User: The target is DNA gyrase subunit A from Acidobacteriota, possibly a single domain of it: MYWLKVYEIPDVGSAGRGKAIVNLANLSAEEKVRALLSVKDFDANVSVLMATRKGTVKKTSLEGFNNPTQRGIIAMGVPEDDELIAAELVSGQETVLIGTHDGMCIRFPHTDIRAMGRQAYGVIGIRLDEGDYVVSMIASTNENDMVLSVTERGFGKRTAVEEYRTQGRGGKGIINVKTTEKNGKVVAIMRVQEDADVLVMTANGKLIRVRSQDIRAVGRATQGVRLIHLDEDDKVTAATLVEPEAKTEDEVSPTVH

The starting minibinder is: MEKLLYKIEGTKNGKKRTAYLYLDEEKGVYRVYYSDGKEIEIPKSPEFSAKLIAKLVYLALRR

Here is the predicted structure of the unmutated complex.
Amino acid sequence: MYWLKVYEIPDVGSAGRGKAIVNLANLSAEEKVRALLSVKDFDANVSVLMATRKGTVKKTSLEGFNNPTQRGIIAMGVPEDDELIAAELVSGQETVLIGTHDGMCIRFPHTDIRAMGRQAYGVIGIRLDEGDYVVSMIASTNENDMVLSVTERGFGKRTAVEEYRTQGRGGKGIINVKTTEKNGKVVAIMRVQEDADVLVMTANGKLIRVRSQDIRAVGRATQGVRLIHLDEDDKVTAATLVEPEAKTEDEVSPTVH
Amino acid sequence: MEKLLYKIEGTKNGKKRTAYLYLDEEKGVYRVYYSDGKEIEIPKSPEFSAKLIAKLVYLALRR
Repeated sequence: MYWLKVYEIPDVGSAGRGKAIVNLANLSAEEKVRALLSVKDFDANVSVLMATRKGTVKKTSLEGFNNPTQRGIIAMGVPEDDELIAAELVSGQETVLIGTHDGMCIRFPHTDIRAMGRQAYGVIGIRLDEGDYVVSMIASTNENDMVLSVTERGFGKRTAVEEYRTQGRGGKGIINVKTTEKNGKVVAIMRVQEDADVLVMTANGKLIRVRSQDIRAVGRATQGVRLIHLDEDDKVTAATLVEPEAKTEDEVSPTVH
Repeated sequence: MEKLLYKIEGTKNGKKRTAYLYLDEEKGVYRVYYSDGKEIEIPKSPEFSAKLIAKLVYLALRR
């Protein structure tokens, strides 16, 4: 059983204090769980939904994390050959979308996942072909929410959640991205608002910041459009969102363009 | 000259992977040193905070 960790080494000024990451949208799955466990008075109707690289999902009530002496080493049982890749809060009518490296996506109601104890290993959320793996999980309450997909060769697109029909948990899903040698396989999917910025980083350290509304909205089973020009030996390795409030403050600074 | 800002750890396929994010204030760049010996340099910019870069490095370590 493996327990995933993230360390921060605080380093600005002389005090050497660690800083809590306050922006949940930019947290890893483990950081989201840890941030949520620091909240007292949890609502009994709120659950943490977790997804692994191999397509396993688990849902656990936040009440299961109320004990301050909880063995925080076990938020989810994760086999040695698997790893936690996503966590989301669910409480109402959210549907869950799980996207894969090969460009598949499954969508189902989170209520298809029965809440489980902290030590449970979970259930199959999506069945994967050989060599495929989960890259992201998102939750959505609105059919008009947009799903941004980013690929290894620097392509991206936005597609409305309504394009992804709901289906039974544990299926193979449907095509989200038509992956080819031109666009490469999928790095990430994200739920985005039009005014959010997306950060894309490559293996060689190239970074870009793109406004979500500037990324073309197209249907499923498409290649997307080029977001970033890559050298032949480079590829996108990560993408994440910028919180609009933090981005707006930085962006509107009178001395910076 | 370089100041360590983050030690970033991830696990992929049961193996620990580590990266170190530094700031070189004199040259105005971030440097990332991966445990496999790979190094990258990222120009400092108002568009990208050290925290955002650390998050991206963490996500890349888990792929």

Where does it sit on the target?

Expert: Every structure and binding outcome here is computed, not measured. The binder's helix covers a largely nonpolar patch of target strands, including Leu199, Met201 and Thr237 to Thr240. Its fourth strand lies along target Ala203 to Leu207, while its loops reach target Glu80 and Arg209. Each candidate adds swaps to the template, the best design so far.

User: Verdict on K38I with E47D?

Expert: Predicted neutral, so the template stays. In the fourth strand, binder Lys38 hydrogen-bonds to the backbone of target Ala203, which isoleucine cannot do. The binder's shorter loop residue Asp47 keeps both the backbone hydrogen bond and the packing with target Arg209.

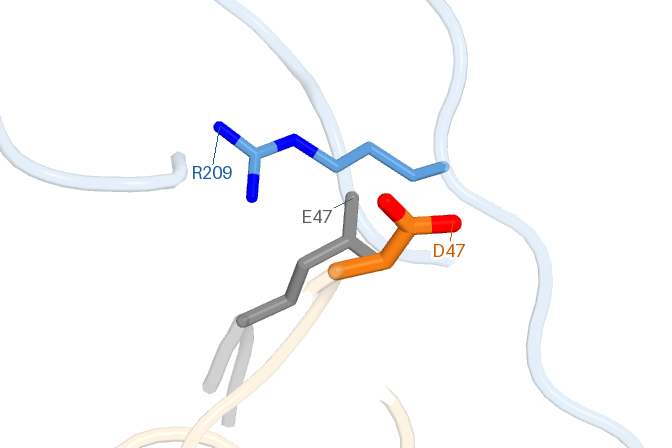
E47D beside target Arg209, with the old side chain gray, the new one orange and the target's residues blue. Throughout, dashed lines are the polar contacts of just the one model drawn; the description keeps to bonds found in a majority of the models.

User: What is the expected effect of N13L on binding?

Expert: It is expected to enhance binding, and it joins the template. Binder Asn13, in a loop, only grazes target Arg53, Glu80 and Glu83. Leucine rests against Arg53 and forms a backbone hydrogen bond with Glu83. Its nonpolar side chain may suit the hydrocarbon stem of that arginine.

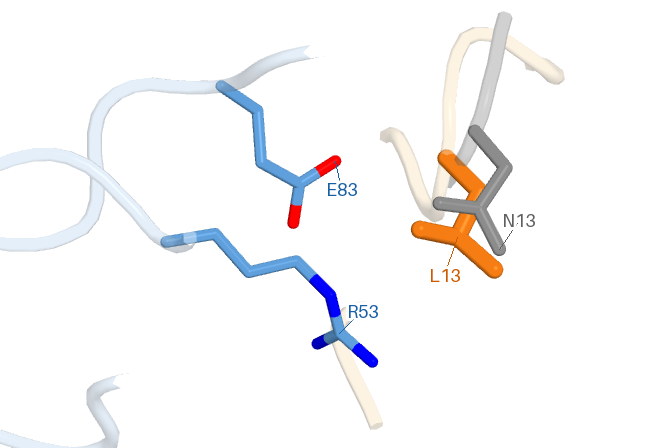
N13L with target Arg53 and Glu83.

User: Classify L4Y with L59A as affinity-enhancing, affinity-reducing or neutral.

Expert: Strongly affinity-reducing in the prediction, so both are dropped. Binder position 4, in the first strand, has no lasting target contact either way. Helix residue Leu59 skims target Thr237 to Thr240, and alanine skims only Thr237 and Ala238. These contacts hardly explain the loss. The binder's own fold may suffer, but neither swap can be singled out.

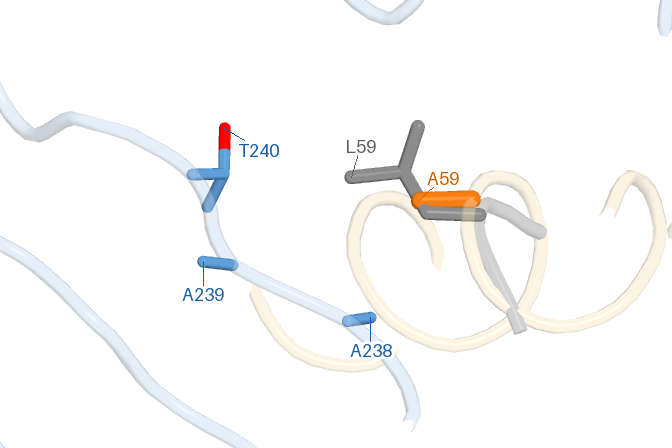
L59A with target Ala238, Ala239 and Thr240.

User: Is the candidate with K12E and I42G a better binder than the template?

Expert: No, it is predicted to be far poorer. Binder position 12 brushes target Glu83 with either charge. In the fourth strand, Ile42 lies against target Gly205 and Leu207, and glycine gives that up. Binder Leu13, Ile40 and Phe48 also lose packing, although Arg62 gains a bond to the backbone of target Ile85. Removing a nonpolar strand side chain is a plausible cause, but K12E may contribute.

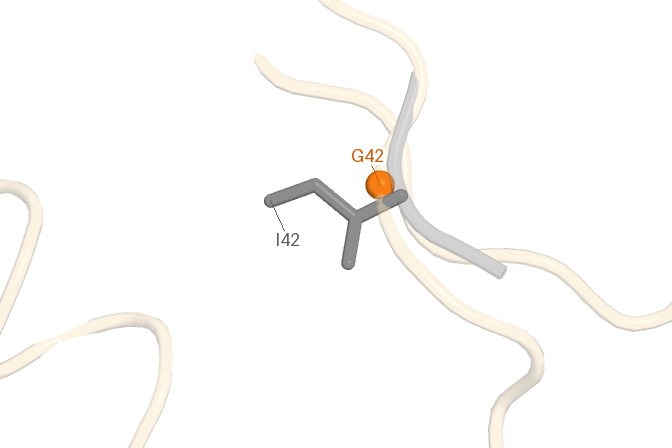
I42G, with the old binder laid onto the new pose and no target residue close enough to draw.

User: Verdict on Y58L?

Expert: Neutral, as modelled, and not kept. Tyr58 in the binder's helix leans on target Leu24, while leucine finds no stable partner. Binder Leu13 also leaves target Arg53, so neither contact appears essential.

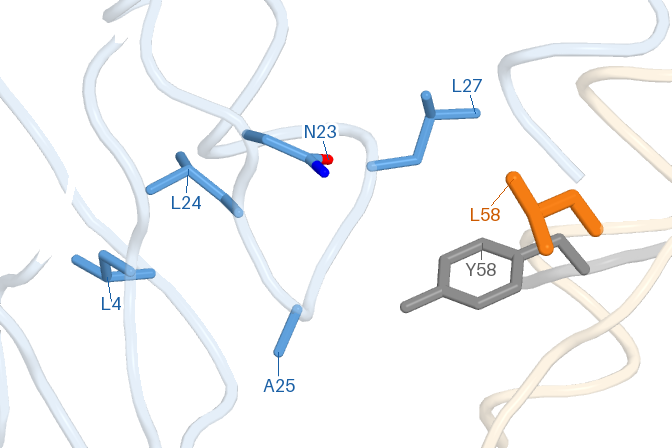
Y58L with target Leu4, Asn23, Leu24, Ala25 and Leu27.

User: What effect is expected from F48Y?

Expert: It is expected to enhance binding, and it is carried forward. The binder's loop residue Phe48 touches target Leu199, Leu207, Ile208 and Arg209. Tyrosine keeps only the leucines, and binder Glu47 gains packing against Arg209 as the binder shifts. An aromatic ring suits those leucines, but the contacts do not show why the hydroxyl helps.

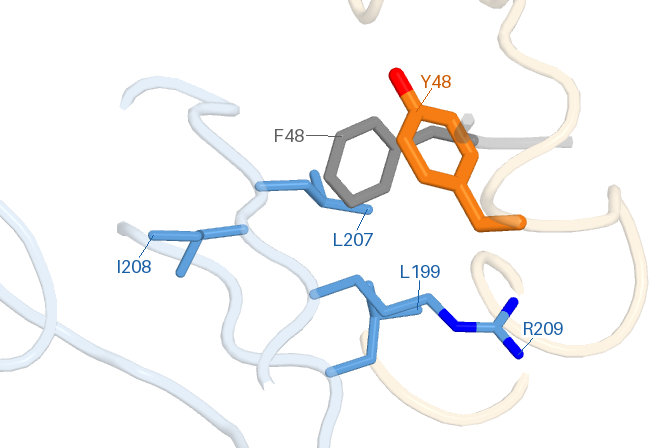
F48Y with target Leu199, Leu207, Ile208 and Arg209.

User: How would you classify I42R with A60K?

Expert: Sharply affinity-reducing by prediction, so the template stands. Binder Ile42 loses target Gly205 and Leu207, and helix position 60 loses target Thr237. Neither new side chain finds a lasting contact, and the binder sits differently altogether. Long, charged residues probably fit these close contacts badly, though their separate effects are unknown.

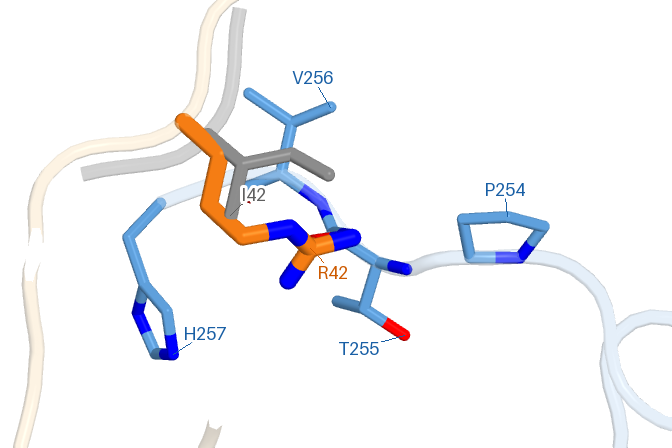
I42R, with the old binder laid onto the new pose, near target Pro254, Thr255, Val256 and His257.

User: Does E47D alone make a better binder than the template?

Expert: No, they are predicted to be on par. Either acid in this binder loop nestles against target Arg209 and keeps the backbone hydrogen bond, so length seems unimportant. Binder Tyr58 loses packing with target Asn23 at no evident cost.

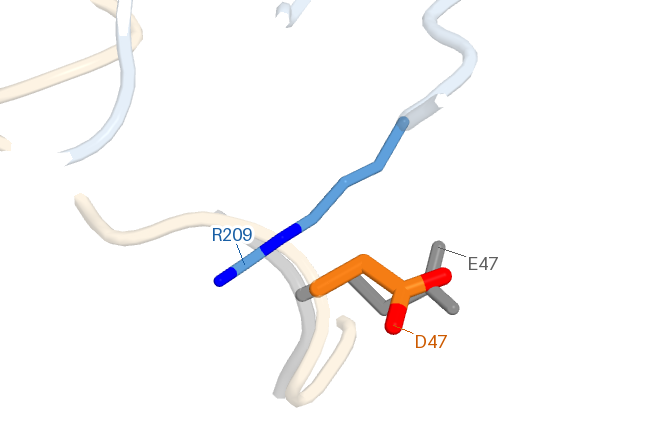
E47D with target Arg209.

User: Verdict on I42Y with Y58I?

Expert: Predicted detrimental, so neither stays. Binder Tyr42 still covers target Gly205 and Leu207. Binder Tyr58 touches target Asn23 and bonds to its backbone, whereas isoleucine merely grazes Ala25. Binder Ile53 gains target Leu207, but Ile40, Val57 and Ala60 lose packing, and Lys12 nears the like-charged target Arg53. Since leucine is tolerated at 58, the bulky ring at 42 may be displacing the binder, though no candidate isolates it.

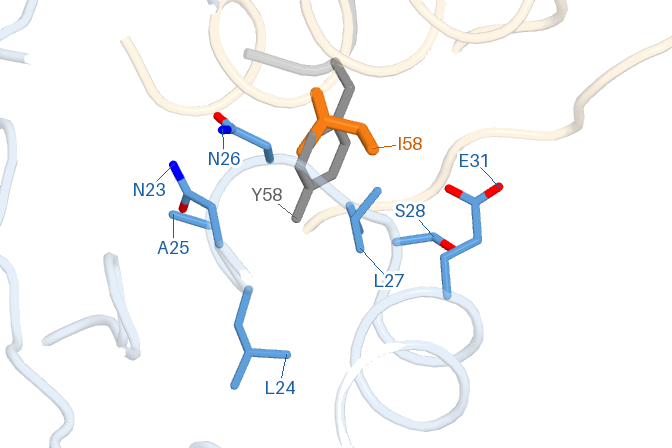
Y58I with target Asn23 to Ser28 and Glu31.

User: What is the expected effect of K7E with K51R?

Expert: No effect on binding is expected, and the template is unchanged. Binder position 7, in the first strand, goes from no regular contact to brushing target Val22. In the helix, Lys51 has a salt bridge with target Glu251 that arginine fails to keep, suggesting that the bridge adds little.

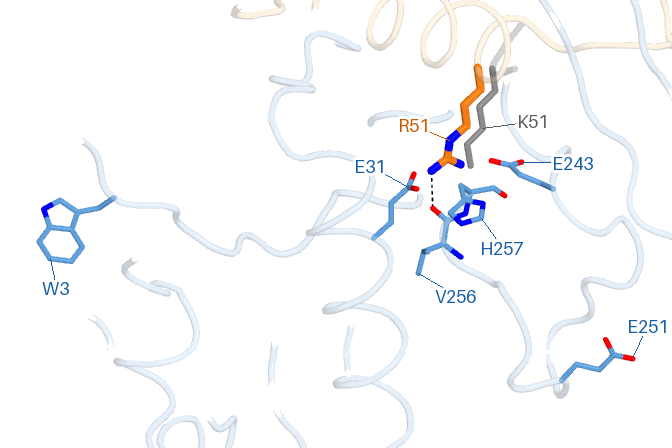
K51R with target residues including Glu31, Glu243 and Glu251.

User: Classify T18I.

Expert: Neutral for predicted affinity, and not adopted. In the binder's second strand, neither threonine nor isoleucine holds on to the target, and both branched residues generally suit strands.

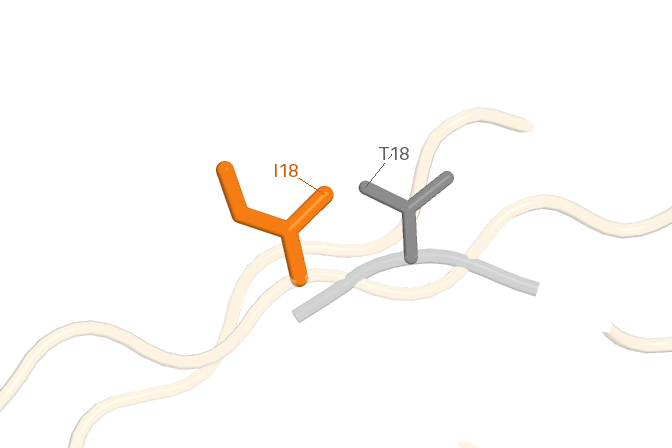
T18I, with no target residue near enough to draw.

User: Is the K51H version a better binder than the template?

Expert: No, they are modelled as level. Binder position 51 trades its salt bridge with target Glu251 for a hydrogen bond to Glu31. Binder Tyr58 moves its packing from target Asn23 to Asn26 and bonds to that backbone. These polar contacts look interchangeable.

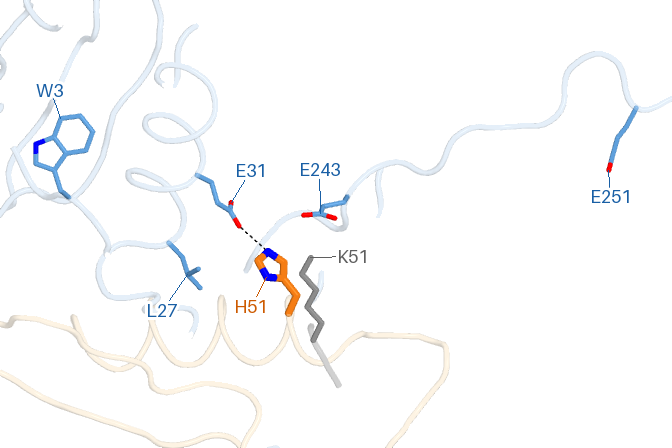
K51H with target Trp3, Leu27, Glu31, Glu243 and Glu251.

User: Verdict on L5S?

Expert: Computed as neutral, so leucine stays. This position in the binder's first strand has no persistent target contact before or after. Binder Tyr58 again loses its packing against target Asn23 without apparent penalty.

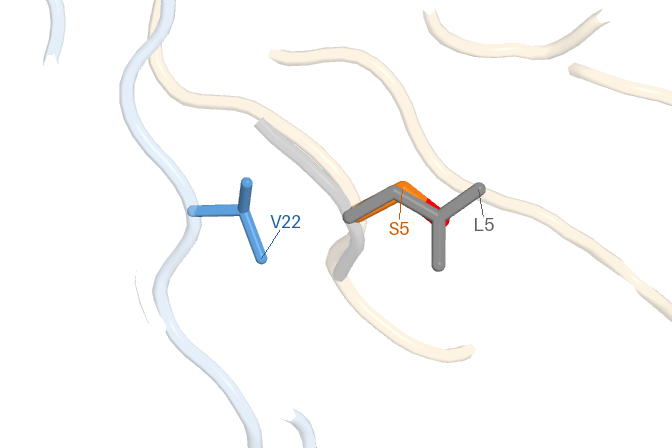
L5S, with the old binder laid onto the new pose, near target Val22.

User: What should Y58R do to binding?

Expert: It is expected to have no effect, and it is left out. Binder Tyr58 gives up its hydrogen bond and packing with target Asn23, and arginine only just reaches target Arg34. Together with Y58L, this suggests that the ring is dispensable.

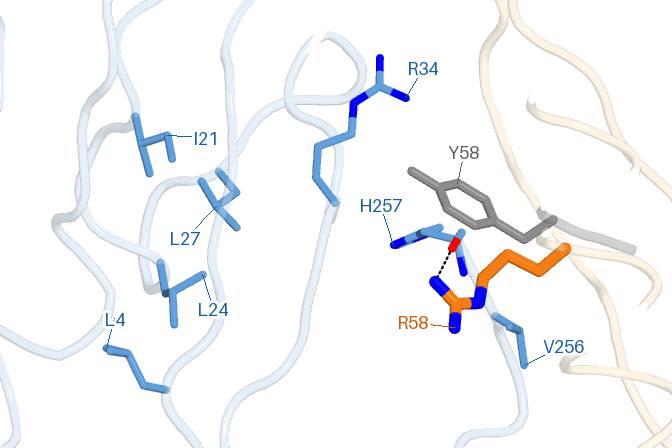
Y58R with target residues including Ile21, Leu24, Leu27 and Arg34.

User: Classify E47D with L52E.

Expert: Affinity-enhancing in the prediction, and both enter the template. Binder Asp47 holds target Arg209 as before. In the helix, Leu52 touches target Leu199 and Val242, while glutamate keeps only Leu199. Binder Ile53 and Leu56 now both reach target Leu207, and Tyr58 loses packing with Asn23. E47D alone is neutral on the same template, which points to L52E, at least alongside Asp47. Glutamate shows no salt bridge, so the gain may come from the helix settling differently on the nonpolar patch.

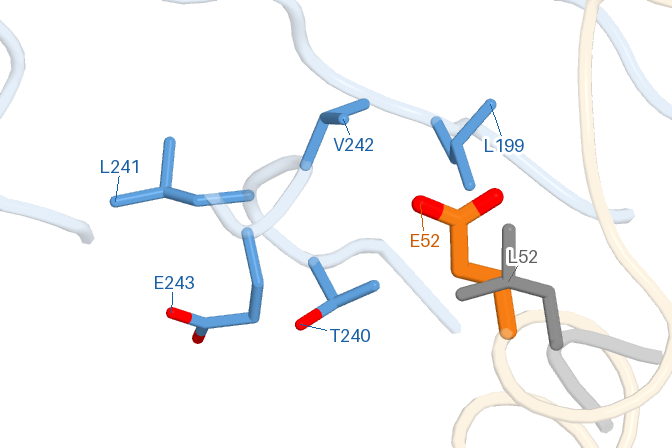
L52E with target Leu199 and Thr240 to Glu243.

User: Does K55H give a better binder than the template?

Expert: No, their predicted binding is about equal. In the binder's helix, histidine reproduces lysine's hydrogen bond and packing with target Thr240. Binder Leu13 regains target Arg53 without a clear benefit.

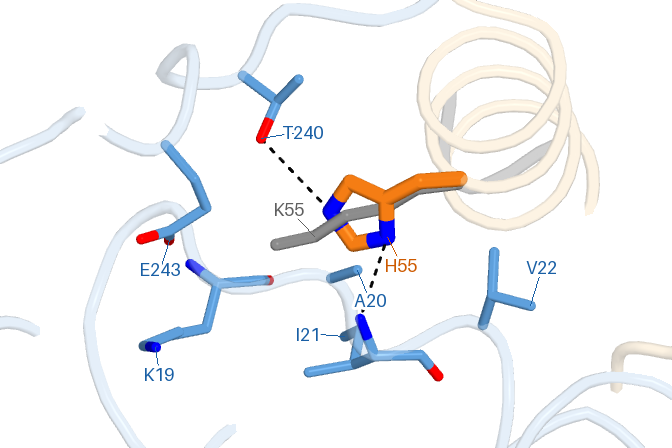
K55H with target Lys19 to Val22, Thr240 and Glu243.

User: Verdict on E9K with K55I?

Expert: Predicted neutral, so neither is kept. Binder Glu9, in the first strand, has no regular target partner, and lysine only skims target Ile21 and Val22. Binder Ile55 loses the hydrogen bond to target Thr240 but lies against it and Leu24, so nonpolar contact may compensate.

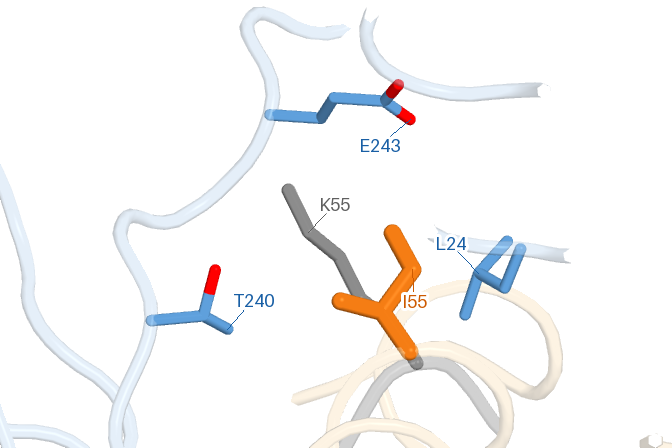
K55I with target Leu24, Thr240 and Glu243.

User: Which design is best overall?

Expert: The one carrying N13L, E47D, F48Y and L52E. It is predicted to bind far better than the start, and its interface is modelled with confidence: MEKLLYKIEGTKLGKKRTAYLYLDEEKGVYRVYYSDGKEIEIPKSPDYSAKEIAKLVYLALRR

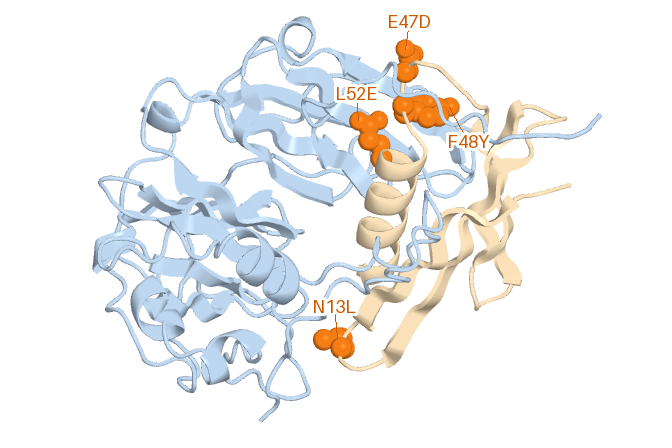
The whole final complex, with the target pale blue, the binder pale orange and the side chains that differ from the start as orange spheres.

User: What does this target want from a binder?

Expert: The predictions favor nonpolar cover for target Leu199, Met201, Leu207 and Thr237 to Thr240. Binder Leu56 is central, flanked by Ile53, Val57 and a small Ala60, while Ile40 and Ile42 line target Asn204, Gly205 and Leu207. Of these, only 42 and 60 are varied, so the case for the others rests on contacts.

Around that core, they favor leucine at binder position 13, tyrosine at 48 and glutamate at 52, with an acidic residue at 47 beside target Arg209. Binder Lys38 and Arg62 add hydrogen bonds to the target backbone. Binder positions 5, 18, 51, 55 and 58 tolerate some change without gain.

They disfavor candidates with glycine, arginine or tyrosine at binder position 42, lysine at 60, or L4Y with L59A. All those losses come from paired swaps, so individual blame is uncertain, but every candidate that replaces Ile42 is predicted to bind less well.